Engineer: What surface does this antibody Fv cover on its target, a transcription elongation factor from Pseudomonadota?

The target sequence is: MIDKSHLRETMLALTEAELAQAHESYERFLAEARLDRSETVEKGQQAQAESAAELAHAFDDLEHKAEAKIEALKSLDFGPKTEVEPGAAVRFGDRFIVIGVSTNEFTCQGHSFVGVSPSAPIYTAIEGKVAGETCEFRGREIHIQEVF

The starting antibody is: VH: EVQLQESGPSLVKPSQTLSLTCSVTGDSVTSNIWSWIRKFPGNKLEYMGYIKKSGSTYYHPSLKSRISITRDTSKNQYYLQLNSVTTEDTATYYCARDDGEYWGQGTSVTVSS VL: DIVLTQSPATLSVTPGDSVSLSCRASQSIEIALHWYQQKSHESPRLLIKYTFIRESGIPSRFSGSGSGTDFTLSINSVETEDFGMYFCQQDNSDPLTFGGGTKLEIK

Modelled complex:
């Protein structure tokens, strides 16, 4: 039996690691984007600084997305579910998805999970379904074995 | 038991229209989503577009101005029309059920003067 | 457009070896990644749908894993019939796109 409180904690830890990595990268490239205005700036240094600024902006966006995921995870109801909705875990064979936020594949209590956003097309295809149902997305059949 | 077969010309001159037919047996052109996919020299695959169960279509943005996908429910066929072809349209063309489970054999089309 | 980058471009192995083929997406596609095999003079054949669901009739030596931007097709103990091209394909976002392919060939 899978303990959904451990599942939430694992997903939070993964997403907090994403946040920390994005923040570290942001700070690094922000520092590279800065030029010492008291010295002569060469054309190559300006181009490198501009490239670093673009990367810093990209990592700032990733940081904000990770923060939003953390808030979403904290607000989700991970209580038992009988149909596919946010906070549910859904089994397909020996693999699971969790509806909540996107994650990389991870292991929890000996089982493989992937977090999936409710905005993902795959969620739209399975939303509201129950264990034992077959549904389809773009003609491909999906057999839902468990929902919890 | 589902089978798809492409038919049409193997050689088309530049600026002409390429017209291909996919004949479907064992399934209905109104019961699934049906697509056209092409493979360029060098093994690059491009998803050209599809026709939905409703009859409405989706086309790749780069092709939208010159592609048309239609069907004939009485013949159980669907069609690709690609206008104003150039040598860059030389490829093997596949019809396929959009779930990826059934494909035609492919038909090689060369665009050359 | 979502770009799928497959690596390696060519993988030379002996029957019985186990191999992994990589597909990387330019942005997250969740689990909407599918794997195809295409042998010489044949049409593509769907192997794996939604990252890890084997299509009916596909041998258990094929398996898929990954999520988001990093995906792997694994072939456990390659058989002579497995040599050919392998493509990944995404349907998370239009336009639907394919990877550039990995050629699996005999050493």
């Amino acid at each position: 039996m899978i303990d959904k409180s451990h599942l939430r904690e694992t997903m939070l830890a993964l997403t907090e690691a994403e946040l920390a990595q994005a923040h570290e990268s942001y700070e690094r490239f922000l520092a590279e984007a800065r030029l010492d205005r008291s010295e002569t700036v060469e054309k190559g240094q300006q181009a490198q600084a501009e490239s670093a600024a673009e990367l810093a902006h990209a990592f700032d966006d990733l940081e904000h997305k990770a923060e939003a995921k953390i808030e979403a995870l904290k607000s989700l109801d991970f209580g038992p579910k009988t149909e596919v909705e946010p906070g549910a875990a859904v089994r397909f064979g020996d693999r699971f998805i969790v509806i909540g936020v996107s994650t990389n594949e991870f292991t929890c209590q000996g089982h493989s999970f992937v977090g999936v956003s409710p905005s993902a097309p795959i969620y739209t295809a399975i939303e509201g379904k129950v264990a034992g149902e077959t549904c389809e997305f773009r003609g491909r059949e999906i057999h839902i074995q468990e929902v919890f | 038991e589902v089978q798809l077969q492409e038919s049409g010309p193997s050689l088309v001159k530049p600026s002409q229209t390429l017209s291909l037919t996919c004949s479907v047996t064992g399934d209905s052109v109104t019961s699934n989503i049906w697509s056209w996919i092409r493979k360029f020299p060098g093994n690059k695959l491009e998803y050209m577009g599809y026709i939905k169960k409703s009859g409405s279509t989706y086309y790749h943005p780069s092709l939208k101005s010159r592609i048309s996908i239609t069907r004939d429910t009485s013949k159980n066929q669907y069609y690709l029309q690609l206008n104003s072809v150039t040598t860059e349209d030389t490829a093997t063309y596949y019809c396929a059920r959009d779930d990826g489970e059934y494909w035609g054999q492919g038909t090689s089309v060369t665009v050359s003067s | 457009d979502i770009v799928l980058t497959q690596s390696p471009a060519t993988l030379s192995v002996t029957p019985g070896d186990s191999v992994s083929l990589s597909c990387r997406a330019s942005q997250s596609i969740e689990i909407a990644l599918h794997w195809y095999q295409q042998k010489s003079h044949e049409s593509p054949r769907l192997l794996i749908k939604y990252t890890f669901i084997r299509e009916s009739g596909i041998p258990s030596r094929f398996s898929g894993s990954g999520s988001g931007t990093d995906f792997t097709l694994s072939i456990n103990s390659v058989e002579t019939e497995d040599f050919g091209m392998y493509f990944c394909q995404q349907d998370n976002s239009d336009p639907l796109t394919f990877g550039g392919g990995t050629k699996l060939e005999i050493k």

Analyst: It covers strands, loops and a bit of helix, with hydrophobic Phe92, Val114, Ile122 and Phe137 alongside charged Arg138 and Arg140. The structures and binding effects are all computed, so experiments might show something different. Numbering is sequential along each chain. Antibody residues are marked heavy or light, and the rest are the target's.

Engineer: The first mutant changes heavy lysine 53 to serine and light isoleucine 31 to leucine. What happens?

Analyst: The lysine grazes Glu136, while the isoleucine, in CDR-L1, rests on Val114 and Ile122. This mutant is predicted to bind worse, so the start remains the reference, our best design so far. No reliable pose emerges to show which substitution is responsible.

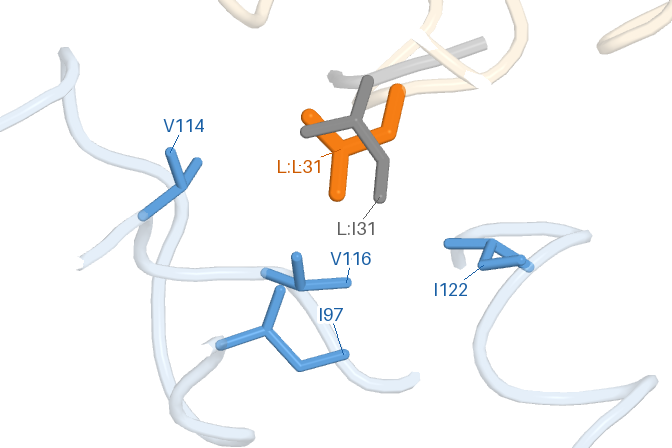
Light isoleucine 31 to leucine, with the old side chain gray, the new one orange, and target residues including Val114 and Ile122 blue. Each close-up shows one of several predicted models, with close polar atoms joined by dashes; the text follows the consensus of the predictions, so the two can differ.

Engineer: What about light isoleucine 31 to tyrosine alone, at that same Val114 and Ile122 contact?

Analyst: It is predicted to bind far worse. Its placement is uncertain, but a large ring with a hydroxyl may not fit where the compact isoleucine sits.

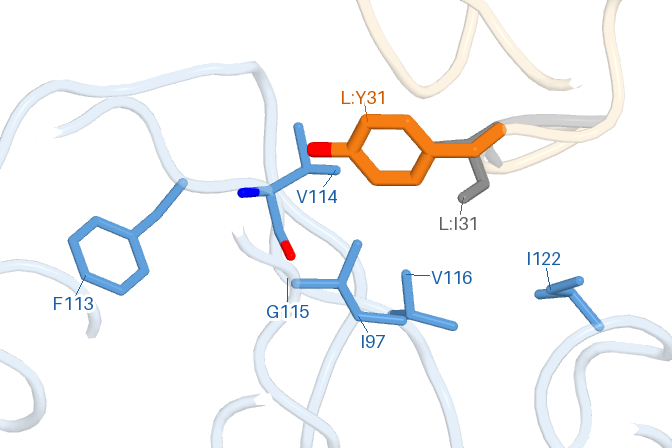
Light isoleucine 31 to tyrosine, overlaid on the reference pose near Val114 and Ile122.

Engineer: And heavy aspartate 99 to tyrosine with light phenylalanine 52 to tryptophan?

Analyst: The aspartate, in CDR-H3, touches Gly139 and Arg140, and its backbone hydrogen-bonds to the latter. The phenylalanine, in CDR-L2, lies against Phe92 and Arg95. The pair is predicted to bind better and becomes the reference. Light Trp52 keeps those neighbours, reaches Ile97 and Val114, and hydrogen-bonds to the Phe92 backbone. Heavy Tyr99 leans on Arg138, which loses its salt bridge to heavy Asp98. The indole's broader face and NH donor plausibly help, though neither substitution is isolated.

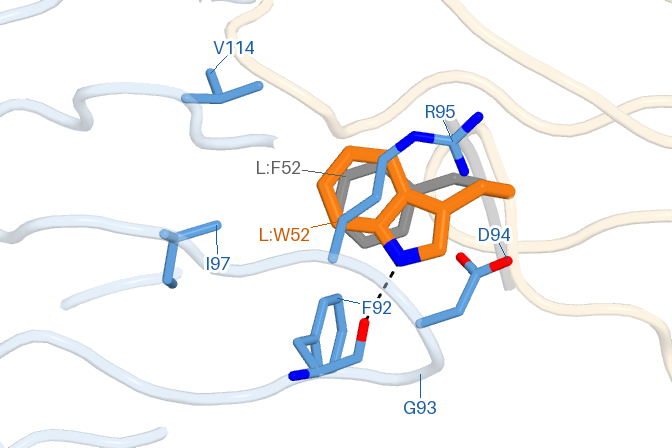
Light phenylalanine 52 to tryptophan beside Phe92, Arg95, Ile97 and Val114.

Engineer: In CDR-L3, how do light aspartate 94 to glutamine and light leucine 96 to tryptophan fare?

Analyst: The aspartate forms a salt bridge with Arg138, which the leucine only brushes. Predicted binding is far worse. Light Trp96 presses against Arg138, but light Gln94 finds no lasting partner. Light Tyr50 also loses Phe137, and light His34 its hydrogen bond to Arg140. Both the missing charge and the added bulk could contribute.

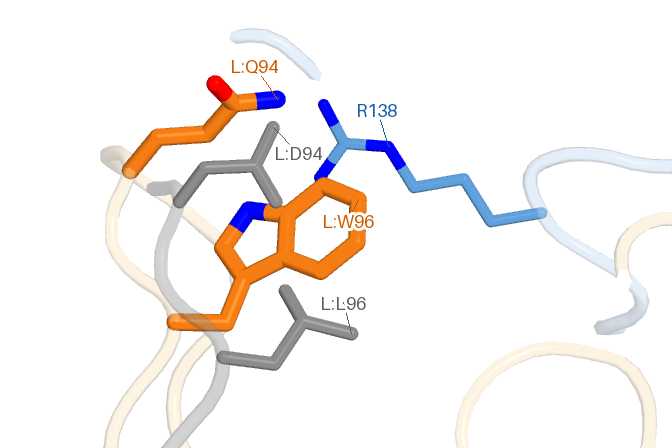
Light leucine 96 to tryptophan and light aspartate 94 to glutamine around Arg138.

Engineer: Suppose we take light glutamate 30 to isoleucine and light leucine 96 to valine.

Analyst: The glutamate hydrogen-bonds to Ser102 and touches Ala120, and the leucine skims Arg138. This one is predicted to bind worse. Light Ile30 meets Val116 and Ala120 but cannot make the hydrogen bond, and light Val96 has no stable contact. Light Ile31 and light Tyr50 both leave Ile122, suggesting that the central packing loosens.

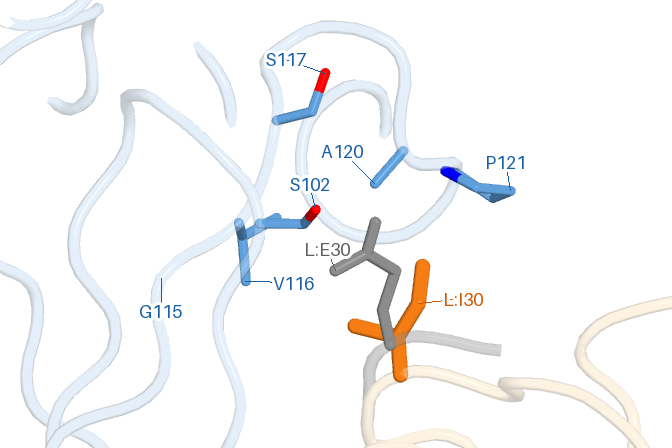
Light glutamate 30 to isoleucine near Ser102, Val116 and Ala120.

Engineer: What of light glutamate 30 to glutamine with light isoleucine 53 to asparagine?

Analyst: The glutamate has its Ser102 bond, and the isoleucine sits against Phe92. Predicted binding is about the same, so the reference stays. Light Gln30 bonds to the Ser117 backbone instead, and light Asn53 still touches Phe92. Those contacts may be adequate replacements, although light Trp52 loses its Phe92 packing and light His34 its Arg140 bond.

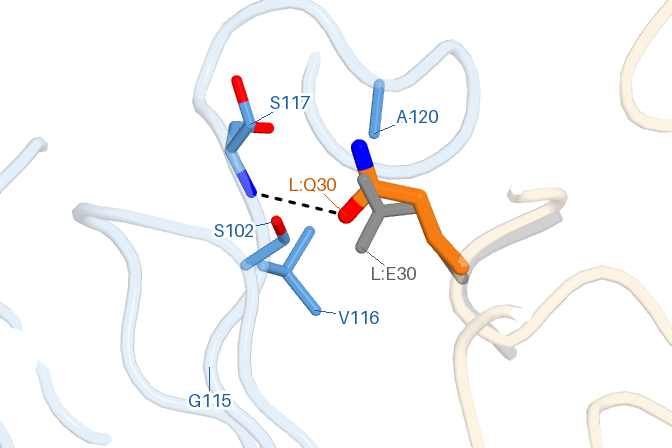
Light glutamate 30 to glutamine near Ser102 and Ser117.

Engineer: How about light glutamate 30 to phenylalanine and light aspartate 94 to tryptophan?

Analyst: These acids engage Ser102 and Arg138, respectively. With both replaced, the antibody is predicted to bind far worse. There is no trustworthy pose, so I can only infer that a bulky ring is a poor substitute for one or both of those polar contacts.

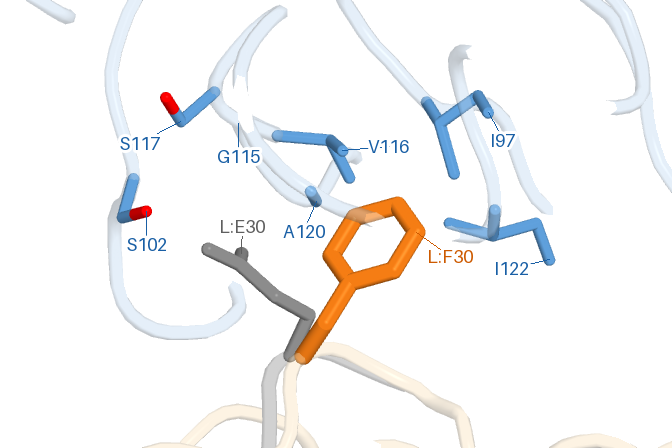
Light glutamate 30 to phenylalanine, overlaid on the reference pose near Ser102 and Ala120.

Engineer: And light glutamate 30 to aspartate together with light tyrosine 50 to aspartate?

Analyst: The glutamate reaches Ser102. The tyrosine, in CDR-L2, nestles among Phe92, Ile122, Phe137, Arg140 and Ile142 and hydrogen-bonds to the Phe137 backbone. The mutant is predicted to bind far worse. Its geometry is unresolved, but putting a charge among hydrophobic residues is probably costly, and the shorter acid at light 30 may also matter.

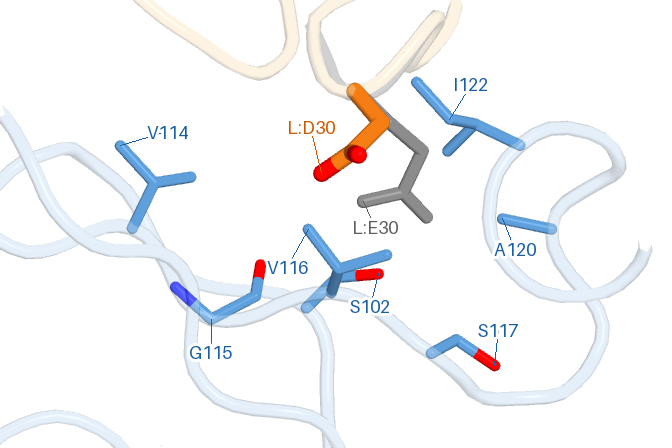
Light glutamate 30 to aspartate, superimposed on the reference pose near Ser102 and Ser117.

Engineer: What follows from heavy tyrosine 50 to glycine and light isoleucine 31 to asparagine?

Analyst: This tyrosine, in CDR-H2, just grazes Arg138, while the isoleucine now contacts Phe92, Val114 and Ile122. Far worse binding is predicted. Heavy Gly50 makes no lasting contact, and light Asn31 keeps only Ile122. Some contacts appear elsewhere, but light Tyr50 loses Phe137 and light His34 its Arg140 bond. An amide likely suits the hydrophobic patch poorly, though the glycine could share the blame.

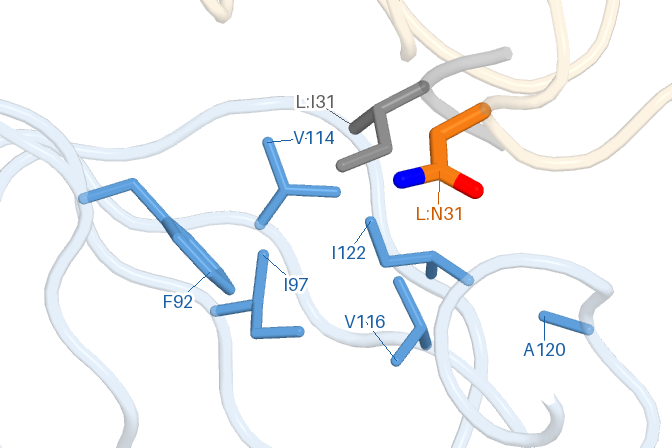
Light isoleucine 31 to asparagine beside Phe92, Val114 and Ile122.

Engineer: Take light glutamate 30 to glutamine again, now with light aspartate 94 to leucine.

Analyst: The original side chains bond to Ser102 and pair with Arg138, respectively. This combination is predicted to bind far worse. Light Gln30 touches Ala120 and bonds to the Ser117 backbone, while light Leu94 holds nothing consistently. Since the glutamine is tolerated in another pairing, suspicion falls on the lost salt bridge.

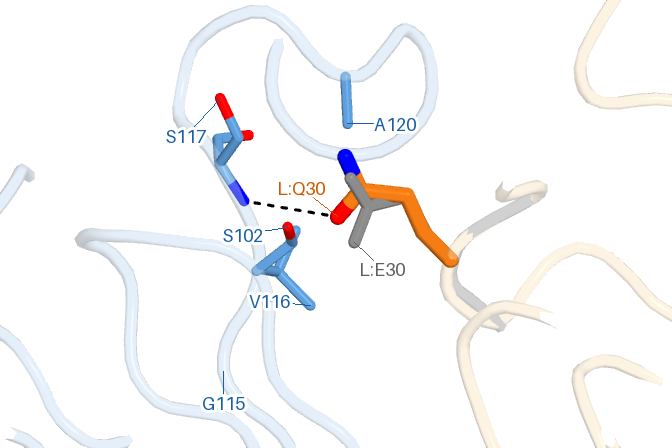
Light glutamate 30 to glutamine with Ser102, Ser117 and Ala120.

Engineer: How does light tyrosine 50 to glutamine fare alongside light aspartate 94 to glutamine?

Analyst: The tyrosine spans the patch around Phe92, Ile122 and Phe137, and the aspartate pairs with Arg138. The double mutant is predicted to bind far worse. No dependable structure shows where the glutamines go. An amide offers neither an aromatic face nor a negative charge, so either substitution could account for the drop.

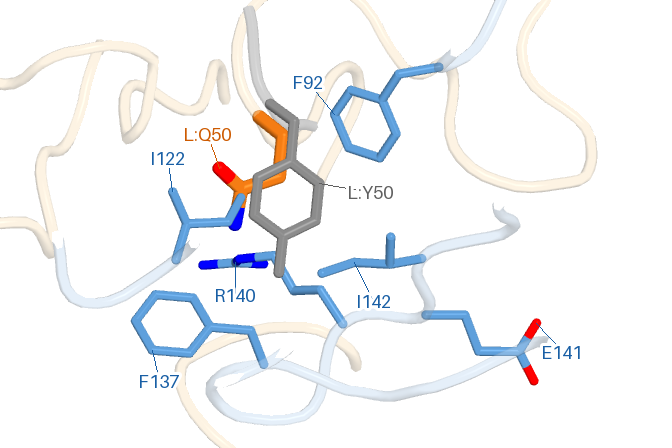
Light tyrosine 50 to glutamine, overlaid on the reference pose among Phe92, Ile122, Phe137, Arg140 and Ile142.

Engineer: What does light alanine 32 to threonine do?

Analyst: The alanine, in CDR-L1, has no consistent contact with the target. The mutant is predicted to bind better and takes over as the reference. Light Thr32 reaches Ile122 and Phe137, so a slightly larger, uncharged side chain seems to fill spare room against residues that light Tyr50 already touches.

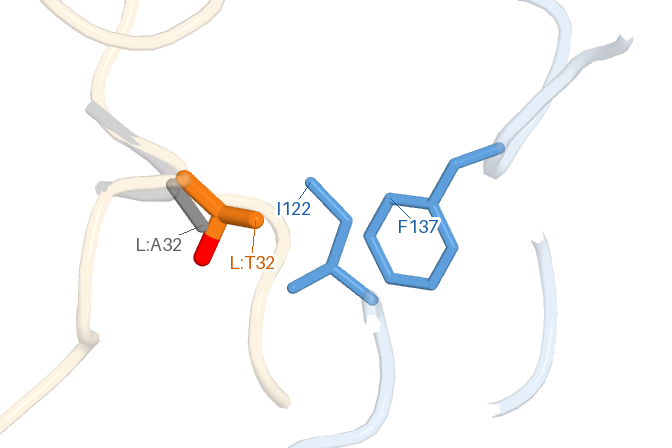
Light alanine 32 to threonine beside Ile122 and Phe137.

Engineer: And light threonine 32 to aspartate with light histidine 34 to tryptophan?

Analyst: The threonine rests on Ile122 and Phe137, while the histidine lies against Arg140 and hydrogen-bonds to it. Binding is predicted to be far worse. Light Asp32 only brushes Pro121 and Ile122, and light Trp34 touches Arg140 without the hydrogen bond. Light Tyr50 also loses Arg140 and its bond to the Phe137 backbone. A carboxylate probably suits this nonpolar spot badly, and the indole may crowd the arginine, but their effects cannot be separated.

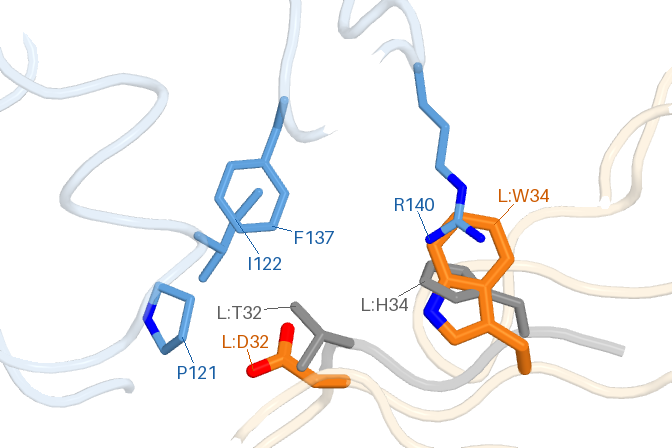
Light threonine 32 to aspartate and light histidine 34 to tryptophan near Pro121, Ile122, Phe137 and Arg140.

Engineer: What happens with heavy lysine 53 to arginine?

Analyst: In the reference, this CDR-H2 lysine has no lasting partner on the target. The mutant is predicted to bind about as well, and the reference keeps its lysine. Heavy Arg53 merely grazes Glu136, which is presumably too little contact to matter.

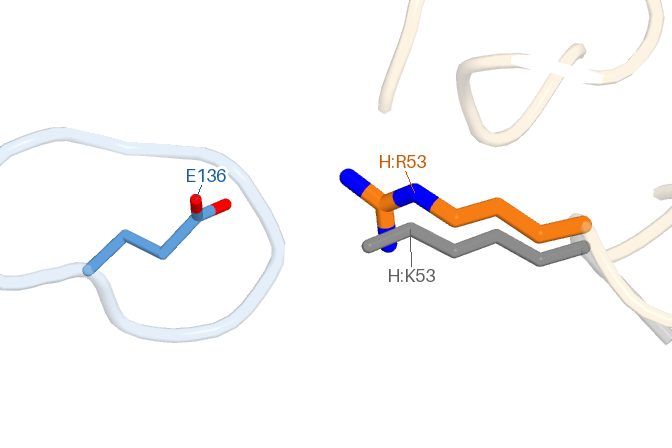
Heavy lysine 53 to arginine near Glu136.

Engineer: How about light tyrosine 50 to serine and light leucine 96 to phenylalanine?

Analyst: The tyrosine sits in its hydrophobic patch, now bonding to the backbones of both Phe137 and Arg140, and the leucine skims Arg138. This pair is predicted to bind far worse. Light Ser50 keeps no stable contact, while light Phe96 leans on Arg138. Light Thr32 leaves Ile122, and light Asp94 loses its salt bridge. Serine is likely too small to replace the ring, and the phenylalanine may disturb the pairing at Arg138.

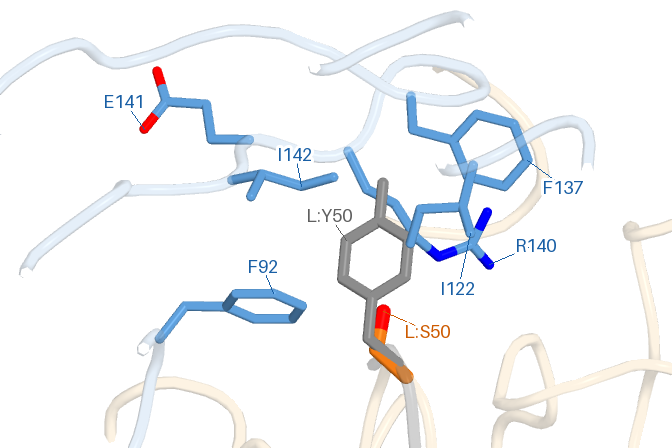
Light tyrosine 50 to serine among Phe92, Ile122, Phe137, Arg140 and Ile142.

Engineer: Suppose heavy lysine 53 to arginine comes with heavy tyrosine 99 to aspartate.

Analyst: The lysine holds nothing consistently, and the tyrosine rests on Arg138. The mutant is predicted to bind better and becomes the reference. Heavy Arg53 now forms a salt bridge with Glu136. Heavy Asp99, the starting residue, again touches Arg140 and bonds to it through its backbone, although light Tyr36 loses its Arg140 bond and light Tyr50 its Phe137 bond. Since the arginine alone changes little, the aspartate may help directly or let the arginine reach its partner. That also hints that light Trp52 drives the earlier gain it shares with heavy Tyr99.

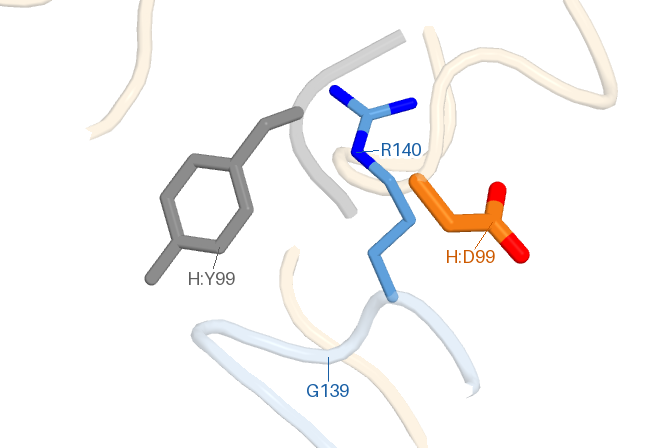
Heavy tyrosine 99 to aspartate near Gly139 and Arg140, with the earlier antibody overlaid on the mutant's pose.

Engineer: What does light asparagine 92 to isoleucine do?

Analyst: The asparagine, in CDR-L3, lies against Pro121. Worse binding is predicted, so the reference stands. Light Ile92 still touches Pro121 and gains no other partner, while light Glu30 loses its Ser102 bond. That loss may contribute, but the local contacts do not explain the result.

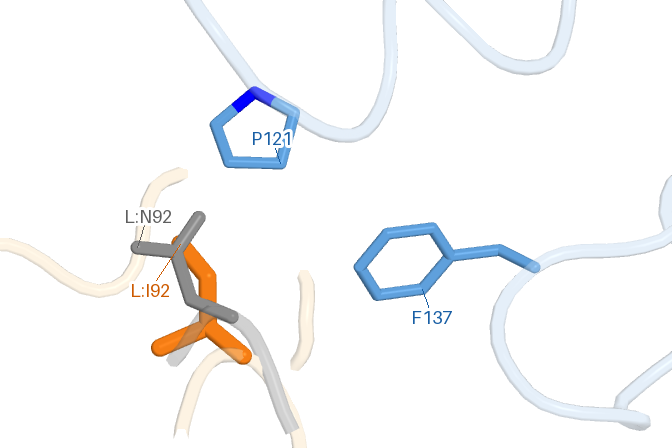
Light asparagine 92 to isoleucine beside Pro121 and Phe137.

Engineer: Which design comes out best overall?

Analyst: The current reference, which carries heavy lysine 53 to arginine, light alanine 32 to threonine and light phenylalanine 52 to tryptophan. It is predicted to bind far better than the start, and its interface is modelled with confidence.

Its sequence is: VH: EVQLQESGPSLVKPSQTLSLTCSVTGDSVTSNIWSWIRKFPGNKLEYMGYIKRSGSTYYHPSLKSRISITRDTSKNQYYLQLNSVTTEDTATYYCARDDGEYWGQGTSVTVSS VL: DIVLTQSPATLSVTPGDSVSLSCRASQSIEITLHWYQQKSHESPRLLIKYTWIRESGIPSRFSGSGSGTDFTLSINSVETEDFGMYFCQQDNSDPLTFGGGTKLEIK

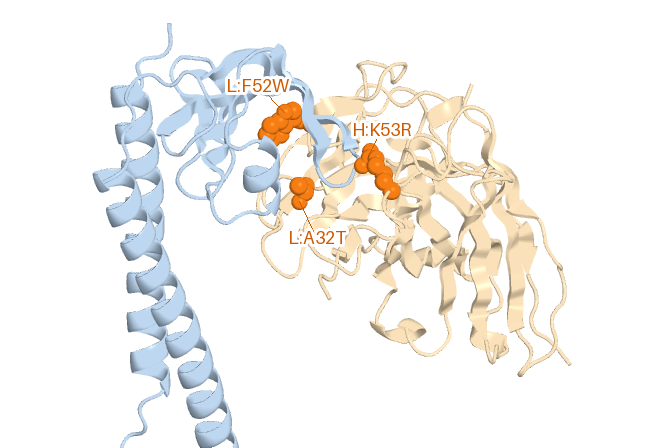
The whole final complex, with the target pale blue, the antibody pale orange, and side chains that differ from the start as orange spheres.

Engineer: So what does this target want from a binder?

Analyst: The predictions favor close packing by the light chain on the hydrophobic patch around Phe92, Val114, Ile122 and Phe137. That means large aromatics at light 50 and 52, isoleucine at light 31, and a small, uncharged threonine at light 32.

Around the patch, they favor polar and charged partners. Light Asp94 pairs with Arg138, light Asp91 with Arg140, and heavy Arg53 with Glu136 when heavy Asp99 is present. Light His34 hydrogen-bonds to Arg140, and light 30 appears to suit a long polar side chain, glutamate or glutamine.

They disfavor smaller polar residues at light 50, removing the charge at light 94, and tyrosine at light 31. Charge at light 32, bulky rings at light 34 or 96, and isoleucine at light 92 also look best avoided. Much of this rests on paired substitutions, so the blame on any one position is often an inference.